# Substitutions in a minibinder against an Acidobacteriota CoA-binding protein

The target is a CoA-binding protein from an Acidobacteriota bacterium.

Target sequence: MISWQDILRKGKSIAIVGLSPKPWRASYGVAKYLKDAGYRIYPVNPELLSPFWGLPVSKNLSEIHEVDVVNVFRKSEDLSRLVHEICELPWTPKMCWFQLNMRLELSDEQRLTQKGILVVKDKCLMVEHRLMD

Starting binder sequence: MFYFQANDLRRRLRRGEDLREVYEELSDLMIDFFNHFAEARRRRRRRPHGGDGDDDDDFERAYEEMFKEMARLYQEIRERLAAQ

Folding the sequences together gives this model.
């Protein structure tokens, strides 16, 4: 069984779903940290102007190439739609990471794990990455 | 600034404020802290002088102490939320 720590150590690419251009938002700060840590960042947000930090911005995950990690900053009410989108991709991420206070339905989590996707939830990826040393 | 904010969150936790609210605010504080430290570290590296390393050691020590305090609180809240 591969751990989320192993995926982060070996992984090179992270899609940030819900990346905000507002510096006080968690998605901004986490994306900045991960970019500075050396990950290739793929911003995904239909409301974010392209480019951002010199990076092209996609409106949805179907517009990008395969990534190792999908890091999610979305309202709980939008998660089922996102999970459906992930499950319909022609590629599969190694891991989906849902940030704090997101209520992921058990059925949606099971759809992801049945496709071999590791699910992490209710944790901050930046904080956990920093704690791993 | 971060010390004051972390202490405020600790007091709010001890007063029985909503765990989920404190968790999110602490996570945001830690994000701001890490990015602030990274920027401050870059500025210190760019200073053109032959000062000794004691100031840099004090800087790193203060960072690590604050990180440990916030991490302890973050992990405590995470454990309490998992027990619900």
């Amino acid at each position: 069984m591969i751990s989320w720590q192993d995926i982060l150590r070996k992984g090179k690419s992270i899609a940030i779903v819900g990346l905000s251009p507002k510096p006080w938002r968690a998605s901004y700060g986490v994306a900045k940290y991960l970019k500075d840590a050396g990950y290739r960042i793929y911003p995904v947000n239909p409301e974010l102007l392209s480019p951002f930090w010199g990076l092209p911005v996609s409106k949805n995950l179907s517009e990008i190439h395969e990534v190792d990690v999908v890091n999610v900053f979305r309202k709980s009410e939008d998660l089922s739609r996102l999970v459906h989108e992930i499950c319909e991709l022609p590629w599969t991420p190694k891991m989906c990471w849902f940030q704090l206070n997101m209520r992921l339905e058990l059925s949606d989590e099971q759809r992801l794990t049945q496709k071999g996707i590791l699910v992490v939830k209710d944790k901050c990826l930046m904080v956990e990455h920093r704690l791993m040393d | 600034m971060f010390y004051f904010q972390a202490n405020d969150l600790r007091r709010r936790l001890r007063r029985g404020e909503d765990l989920r609210e404190v968790y999110e605010e602490l996570s945001d504080l830690m994000i701001d802290f890490f990015n602030h430290f990274a920027e401050a570290r870059r500025r210190r590296r760019r200073r053109p002088h032959g000062g000794d390393g004691d100031d840099d050691d004090d800087f790193e020590r203060a960072y690590e102490e604050m990180f440990k305090e916030m991490a302890r609180l973050y992990q405590e809240i995470r454990e309490r939320l998992a027990a619900q």

All structures and effects on binding described here are computed predictions, not measurements.

## Tyr23Arg/Asn35Phe/Tyr63Phe

How does the starting binder respond to these substitutions? Predicted binding is greatly reduced. In binder helix 2, Tyr23 packs against target loop residues Leu100 and Asp122 and hydrogen-bonds to the Asp122 backbone. Arginine keeps Leu100 but otherwise engages target Asn101 and the Asp122 charge. Phe35 trades a hydrogen bond to target Gly29 for packing on Lys32, while Phe63, in binder helix 3, only grazes target Arg130.

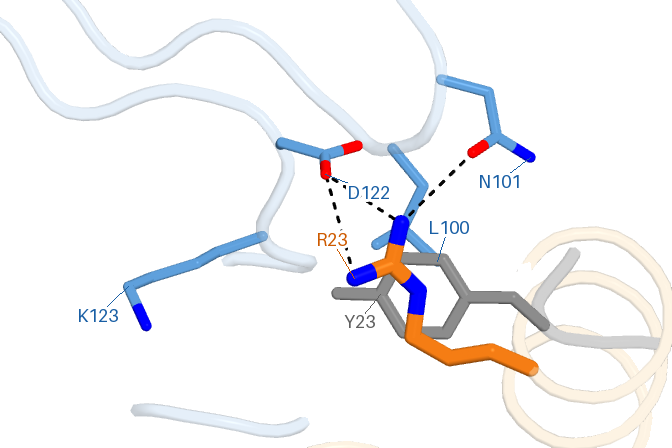
Tyr23Arg beside target Leu100, Asn101 and Asp122, with the old side chain gray, the new one orange and target residues blue. Each close-up shows one of several predicted models, with close polar atoms joined by dashes; the text counts only contacts that most of the models share.

## Phe34Tyr/Arg46Ala/Tyr63Phe

What if one ring gains a hydroxyl, another loses one, and an arginine is trimmed? Predicted affinity is higher, and this design becomes the parent sequence. Tyr34 keeps its packing on target Met126 and Arg130 and adds Tyr33, a plausible source of the gain. Phe63 still rests on target Arg130 without the old hydrogen bond. Position 46 has no persistent contact either way.

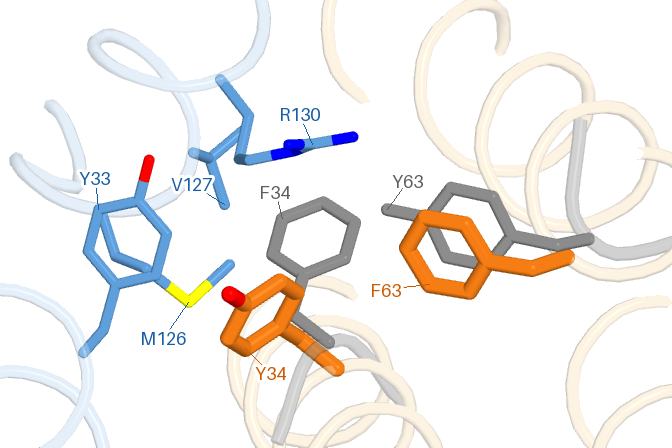
Phe34Tyr and Tyr63Phe with target Tyr33, Met126 and Arg130.

## Glu24Asp/Gln75Asn/Leu81Ile

Do three conservative substitutions matter? They are predicted to weaken binding. Binder positions 24 and 81 only brush the target's loops before and after, and the shorter Asn75 loses a faint contact with target Leu131. These small differences do not explain the result.

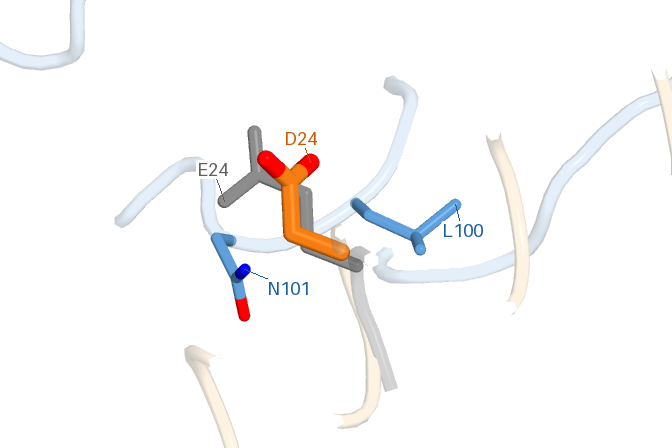
Glu24Asp near target Leu100 and Asn101.

## Tyr23Gln/Arg42Lys/Gln75His

Can glutamine, lysine and histidine serve here? The set is predicted to destabilize the complex. Gln23 keeps target Leu100 but lets go of Asp122, and binder Arg78 shifts from target Lys123 and Glu128 to Asp122. Lys42 loses the salt bridge to target Asp36 while staying near the like-charged Lys32. His75 remains peripheral.

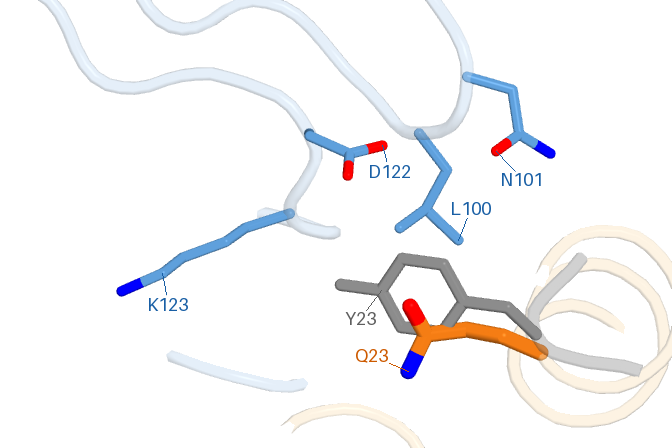
Tyr23Gln with target Leu100 and Asp122.

## Arg20Tyr/Asn35Gln/Arg42Asn

What follows when two arginines in helix 2 go and Asn35 lengthens? Predicted binding is essentially unchanged, and the parent sequence stays. Tyr20 gives up hydrogen bonds to target Asn101 and a salt bridge to Asp122. Asn42 sheds both attraction to target Asp36 and repulsion from Lys32. New packing of Gln35 on target Gly29 may offset some of the loss.

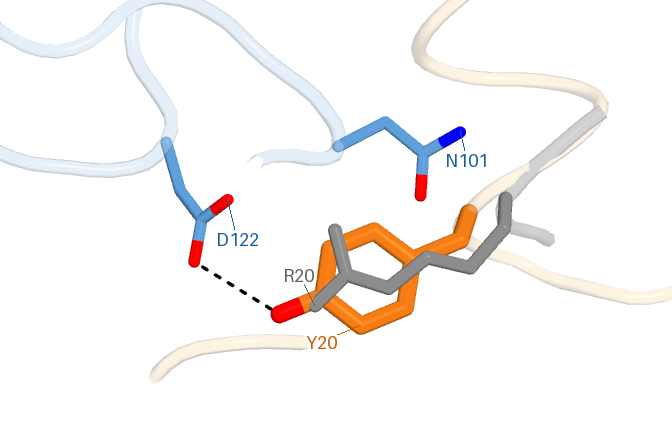
Arg20Tyr beside target Asn101 and Asp122.

## Arg20Glu/Tyr23Gln/Ala71Val

How does a charge reversal fare with these two partners? The combination is predicted to be strongly deleterious. Glu20 hardly reaches target Asn101 and cannot pair with the acidic Asp122, which Gln23 also releases. That probably outweighs the new packing of Val71 on target Leu131.

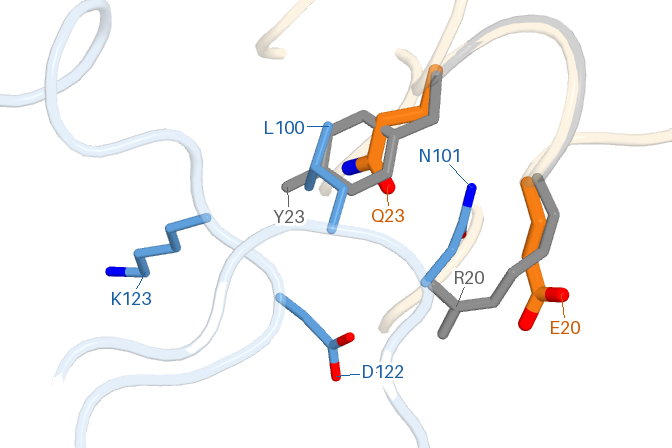
Arg20Glu and Tyr23Gln near target Leu100, Asn101 and Asp122.

## Ile31Glu/Arg78Glu/Leu81Val

What do two new acids and a valine do? Predicted affinity is far lower, with no reliable binding pose. In the parent sequence, Ile31 nestles among target Ala26, Gly29, Val30, Cys124 and Met126, where a charge would probably be costly to bury. Glu78 would turn a salt bridge with target Glu128 into repulsion. Position 81 is marginal.

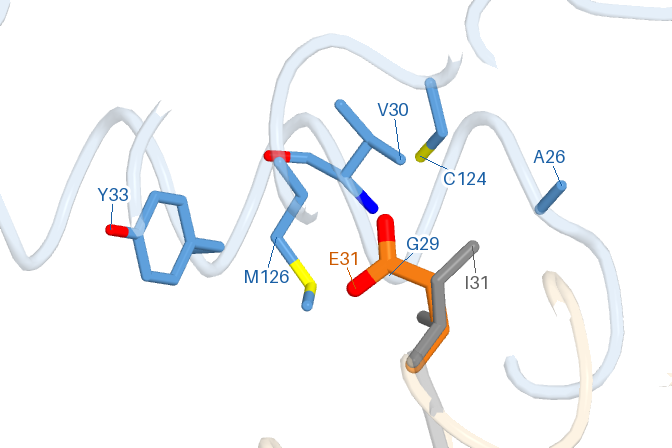
Ile31Glu, laid onto the parent pose, among target Ala26, Gly29, Val30, Cys124 and Met126.

## Ile31Val/Arg42Met/Phe63Ile

Are these hydrophobic replacements tolerated? Predicted binding is reduced. The shorter Val31 keeps target Gly29 and Val30 but loses Ala26, Cys124 and Met126. Ile63 leaves target Arg130, and Met42 has no lasting partner. Thinner packing is the likely cost.

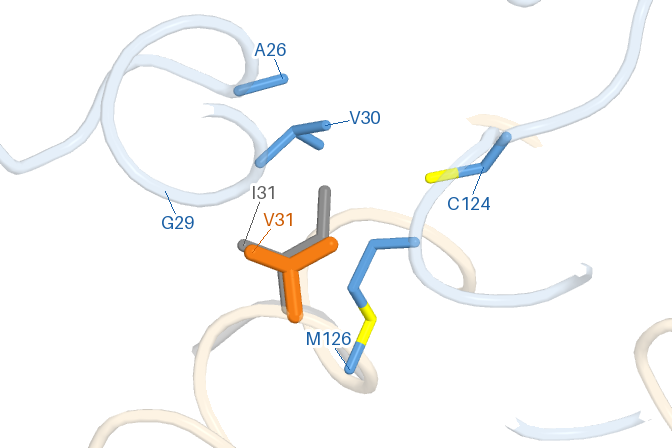
Ile31Val with target Ala26, Gly29, Val30, Cys124 and Met126.

## Ser27Phe/Met30Phe/Tyr34Met

What happens when rings are redistributed along helix 2? The design is predicted to weaken binding sharply. Phe27 adds target Ala26 and Cys124 to its Leu100 contact, Phe30 stays on target Val127, and Met34 loses target Arg130. Binder Arg20 also loses its hydrogen bonds to target Asn101, suggesting that the added bulk displaces the helix.

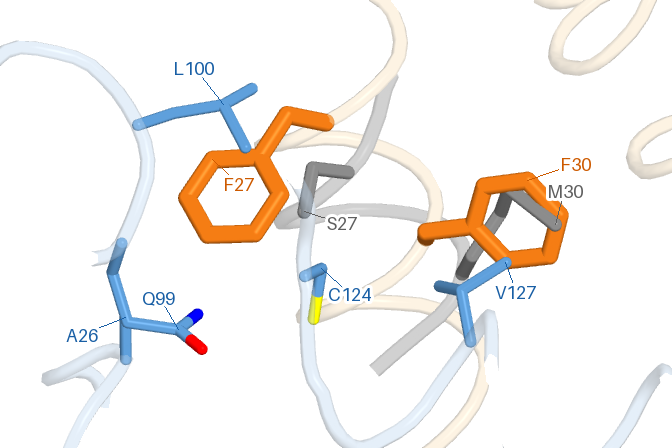
Ser27Phe and Met30Phe with target Ala26, Leu100, Cys124 and Val127.

## Tyr23His/Gln75Arg/Arg78Gly

Can an arginine move along helix 3 while Tyr23 becomes histidine? The set is predicted to be roughly neutral and is not kept. Gly78 abandons target Lys123 and Glu128, but Arg75 takes over the Glu128 salt bridge, apparently compensating despite the nearby Lys123 charge. His23 retains only target Leu100.

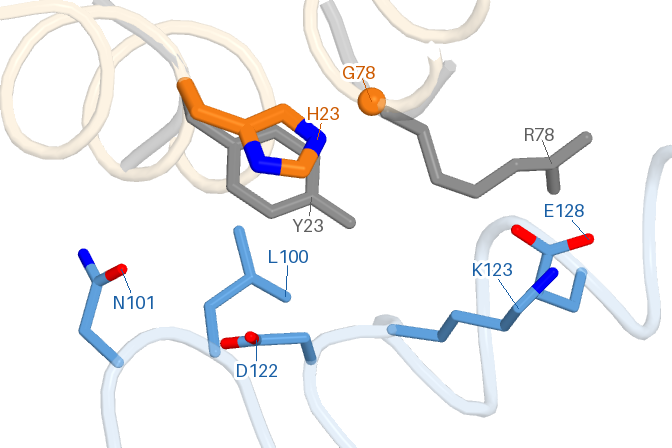
Tyr23His and Arg78Gly with target Leu100, Asp122, Lys123 and Glu128.

## Ile31Tyr/Phe63Glu/Tyr74Phe

How do these exchanges of aromatic side chains turn out? They are predicted to destabilize the complex severely, leaving its pose uncertain. Tyrosine may be too large for the site Ile31 fills, and Glu63 removes the ring lying on target Arg130. Phe74 lacks the hydroxyl for Tyr74's hydrogen bonds to target Glu128 and the Cys124 backbone.

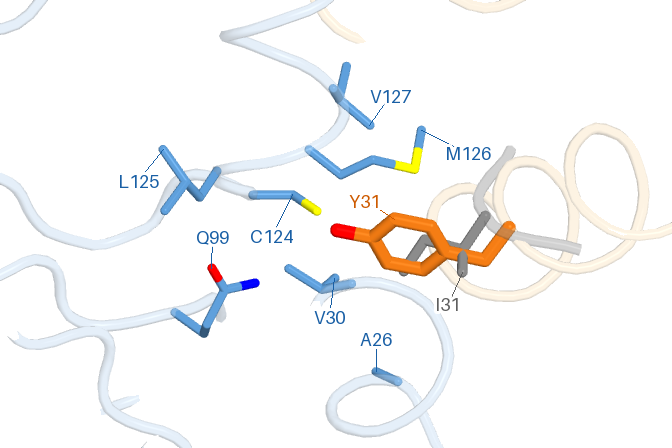
Ile31Tyr, laid onto the parent pose, near target Ala26, Val30, Cys124 and Met126.

## Arg20Phe/Tyr23Pro/Phe67Met

What comes of placing phenylalanine, proline and methionine here? Predicted affinity falls steeply, and no dependable pose emerges. Proline lacks a backbone NH and may distort helix 2, while the side chains that hold target Asn101 and Asp122 are gone. Met67 replaces a ring that packs on target Arg130 and Leu131.

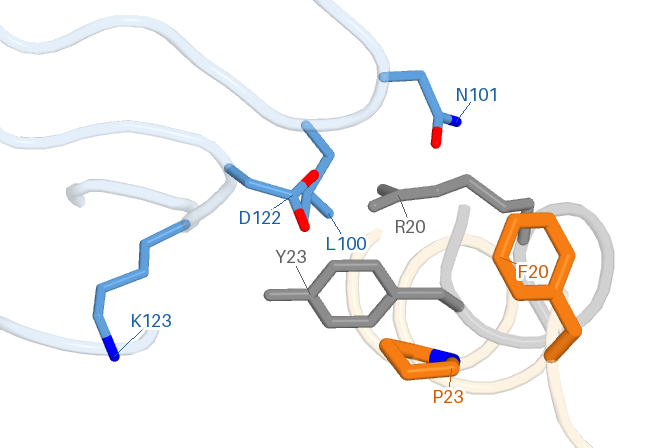
Arg20Phe and Tyr23Pro by target Leu100, Asn101 and Asp122.

## Arg20Phe/Tyr23Arg/Arg42Ala

Can arginine and an aromatic ring trade places, with Arg42 trimmed too? Predicted affinity is lower. Arg23 assumes the hydrogen bond to target Asn101 and the salt bridge to Asp122, while Phe20 keeps only a backbone hydrogen bond. Ala42 loses target Asp36. As in the earlier Tyr23Arg design, binder Ser27 leaves target Leu100 and binder Tyr74 loses its bond to target Cys124, so Tyr23 may help seat both helices.

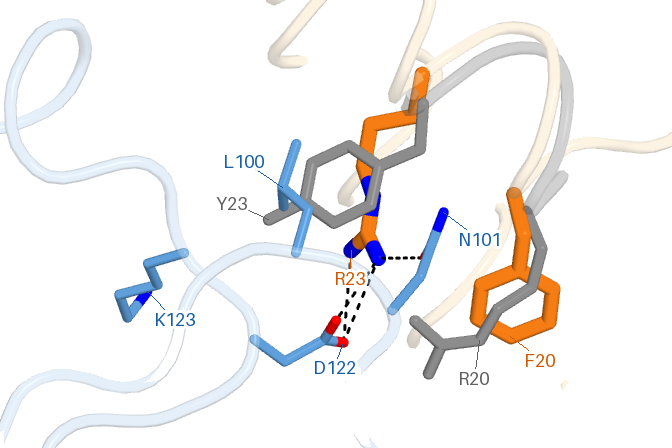
Arg20Phe and Tyr23Arg with target Leu100, Asn101 and Asp122.

## Met30Phe/Asn35Pro/Tyr74Leu

What is the effect of this trio across both helices? It is predicted to be highly deleterious. Leu74 packs on target Val127 and Leu131 but cannot hydrogen-bond to Cys124 or Glu128. Binder Tyr23 takes those partners, and binder Arg20 loses its hold on target Asn101, implying a shifted pose. Phe30 adds target Met126, and Pro35 meets target Tyr28 and Gly29 but may strain its helix.

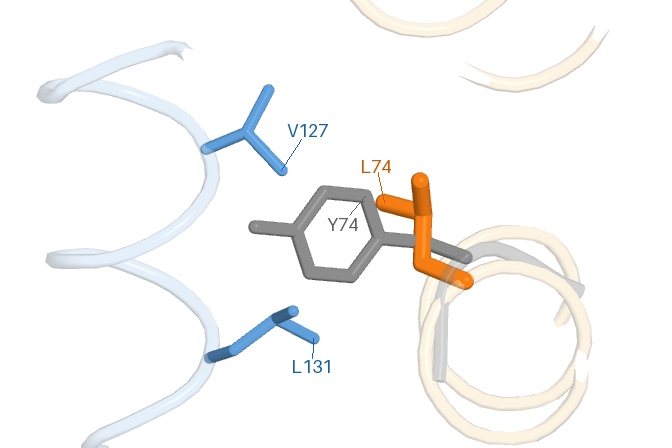
Tyr74Leu with target Val127 and Leu131, the old binder laid onto the new pose.

## Glu24Lys/Ser27Pro/Gln75Lys

How do two lysines and a proline perform? Predicted binding is much reduced. Lys24 and Lys75 gain packing on target Asn101 and Leu131 respectively, and Pro27 keeps target Leu100. However, binder Arg20 loosens from target Asn101 and binder Tyr34 leaves target Arg130, perhaps because proline bends the helix.

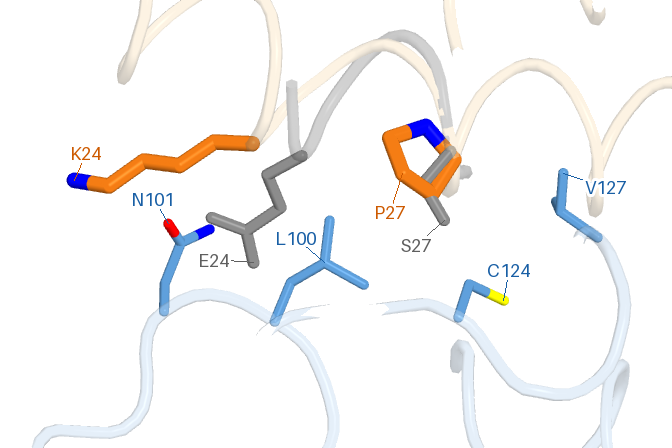
Glu24Lys and Ser27Pro near target Leu100 and Asn101.

## Tyr23Gly/Ile31Arg/Glu64Pro

What about glycine, arginine and proline at these sites? Together they are predicted to weaken binding greatly. Gly23 loses target Asp122 and most contact with Leu100. Arg31 brings charge to a largely nonpolar patch and loses target Val30 and Cys124. Position 64 has no stable contact here, though proline may disturb helix 3.

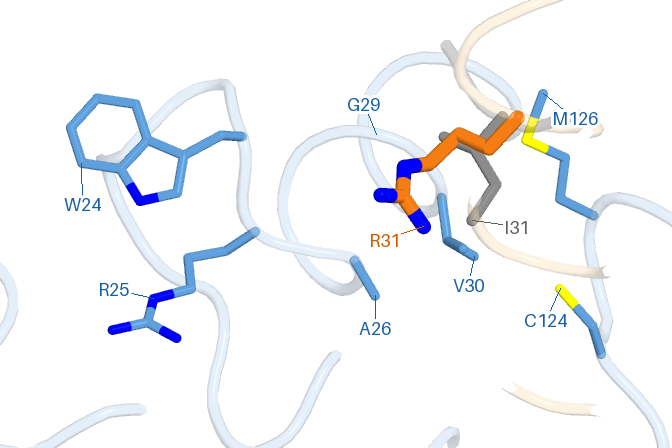
Ile31Arg among target Ala26, Gly29, Val30, Cys124 and Met126.

## Tyr23His/His36Ala/Gly51Lys

How does His23 fare with different companions? This design is predicted to destabilize the complex. Binder positions 36 and 51 make no regular contact before or after, which points to His23 and its loss of target Asp122. If so, the earlier neutral His23 design owed something to its other substitutions.

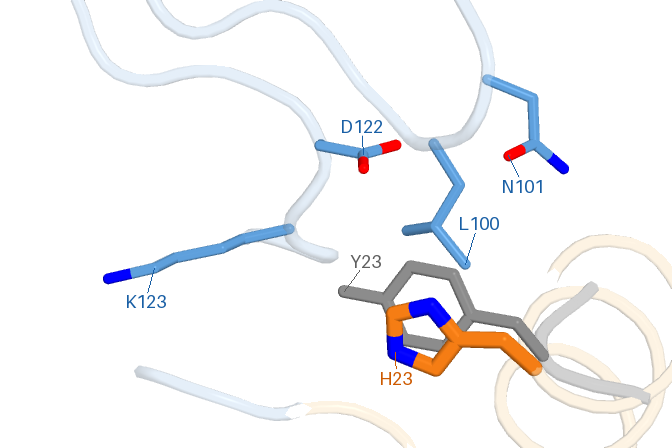
Tyr23His beside target Leu100 and Asp122.

## Ser27Val/Asn35Phe/Leu81Ile

What do valine, phenylalanine and isoleucine bring? They are predicted to strengthen binding and are kept. Val27 adds target Cys124 to its Leu100 contact, and Phe35 packs on target Gly29, Lys32 and Tyr33, where asparagine made only glancing contact. This nonpolar coverage probably outweighs binder Ile31's loss of target Val30 and Cys124. Ile81 remains marginal. Phe35 and Ile81 each also appear in a design with lower predicted affinity, so the credit belongs to the combination.

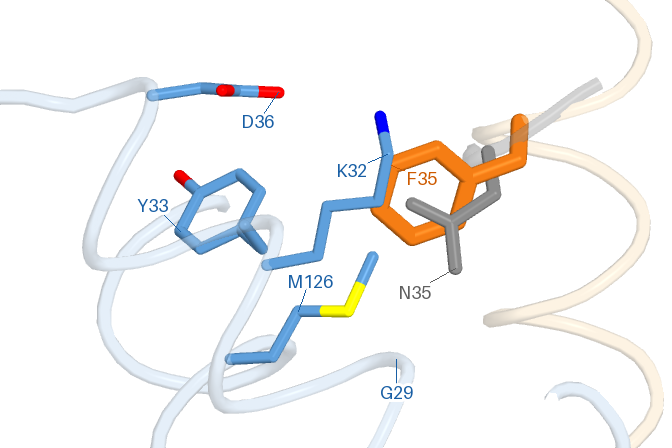
Asn35Phe against target Gly29, Lys32 and Tyr33.

## The final design

The best design overall carries Ser27Val/Phe34Tyr/Asn35Phe/Arg46Ala/Tyr63Phe/Leu81Ile. Its interface is confidently modelled, and its predicted affinity is higher than the starting binder's.

Final binder sequence: MFYFQANDLRRRLRRGEDLREVYEELVDLMIDFYFHFAEARRRRRARPHGGDGDDDDDFERAFEEMFKEMARLYQEIRERIAAQ

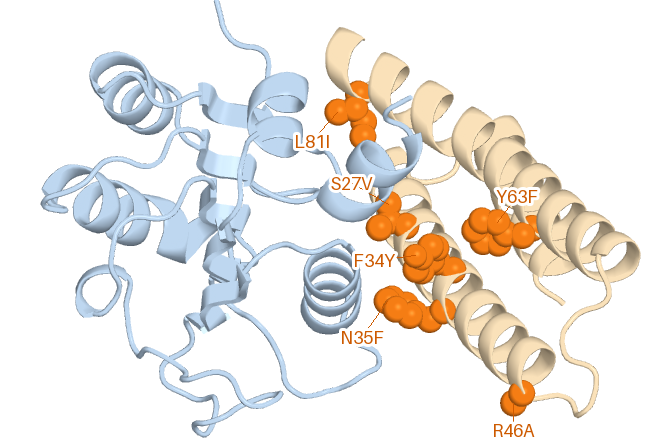
The final complex, with the target pale blue, the binder pale orange and side chains that differ from the start as orange spheres.

## What this target wants from a binder

The predictions favor a nonpolar face on binder helix 2: compact Val27 on target Leu100 and Cys124, Met30 on target Val127, and Ile31 on target Ala26, Gly29 and Met126. They also favor rings at binder positions 34 and 35 beside target Tyr33, and at 63 and 67 on target Arg130.

Around this core, the favored Tyr23 and Tyr74 combine packing with hydrogen bonds, Tyr23 to target Asp122 and Tyr74 to target Cys124 and Glu128. Binder Arg20 and Arg78 complement the target's Asp122 and Glu128, though each can be replaced in a suitable combination.

The predictions disfavor helical prolines, acids facing those target acids, phenylalanine at binder position 30, and charged, larger or smaller residues at 31. Because substitutions always come in groups, each single-position preference remains an inference.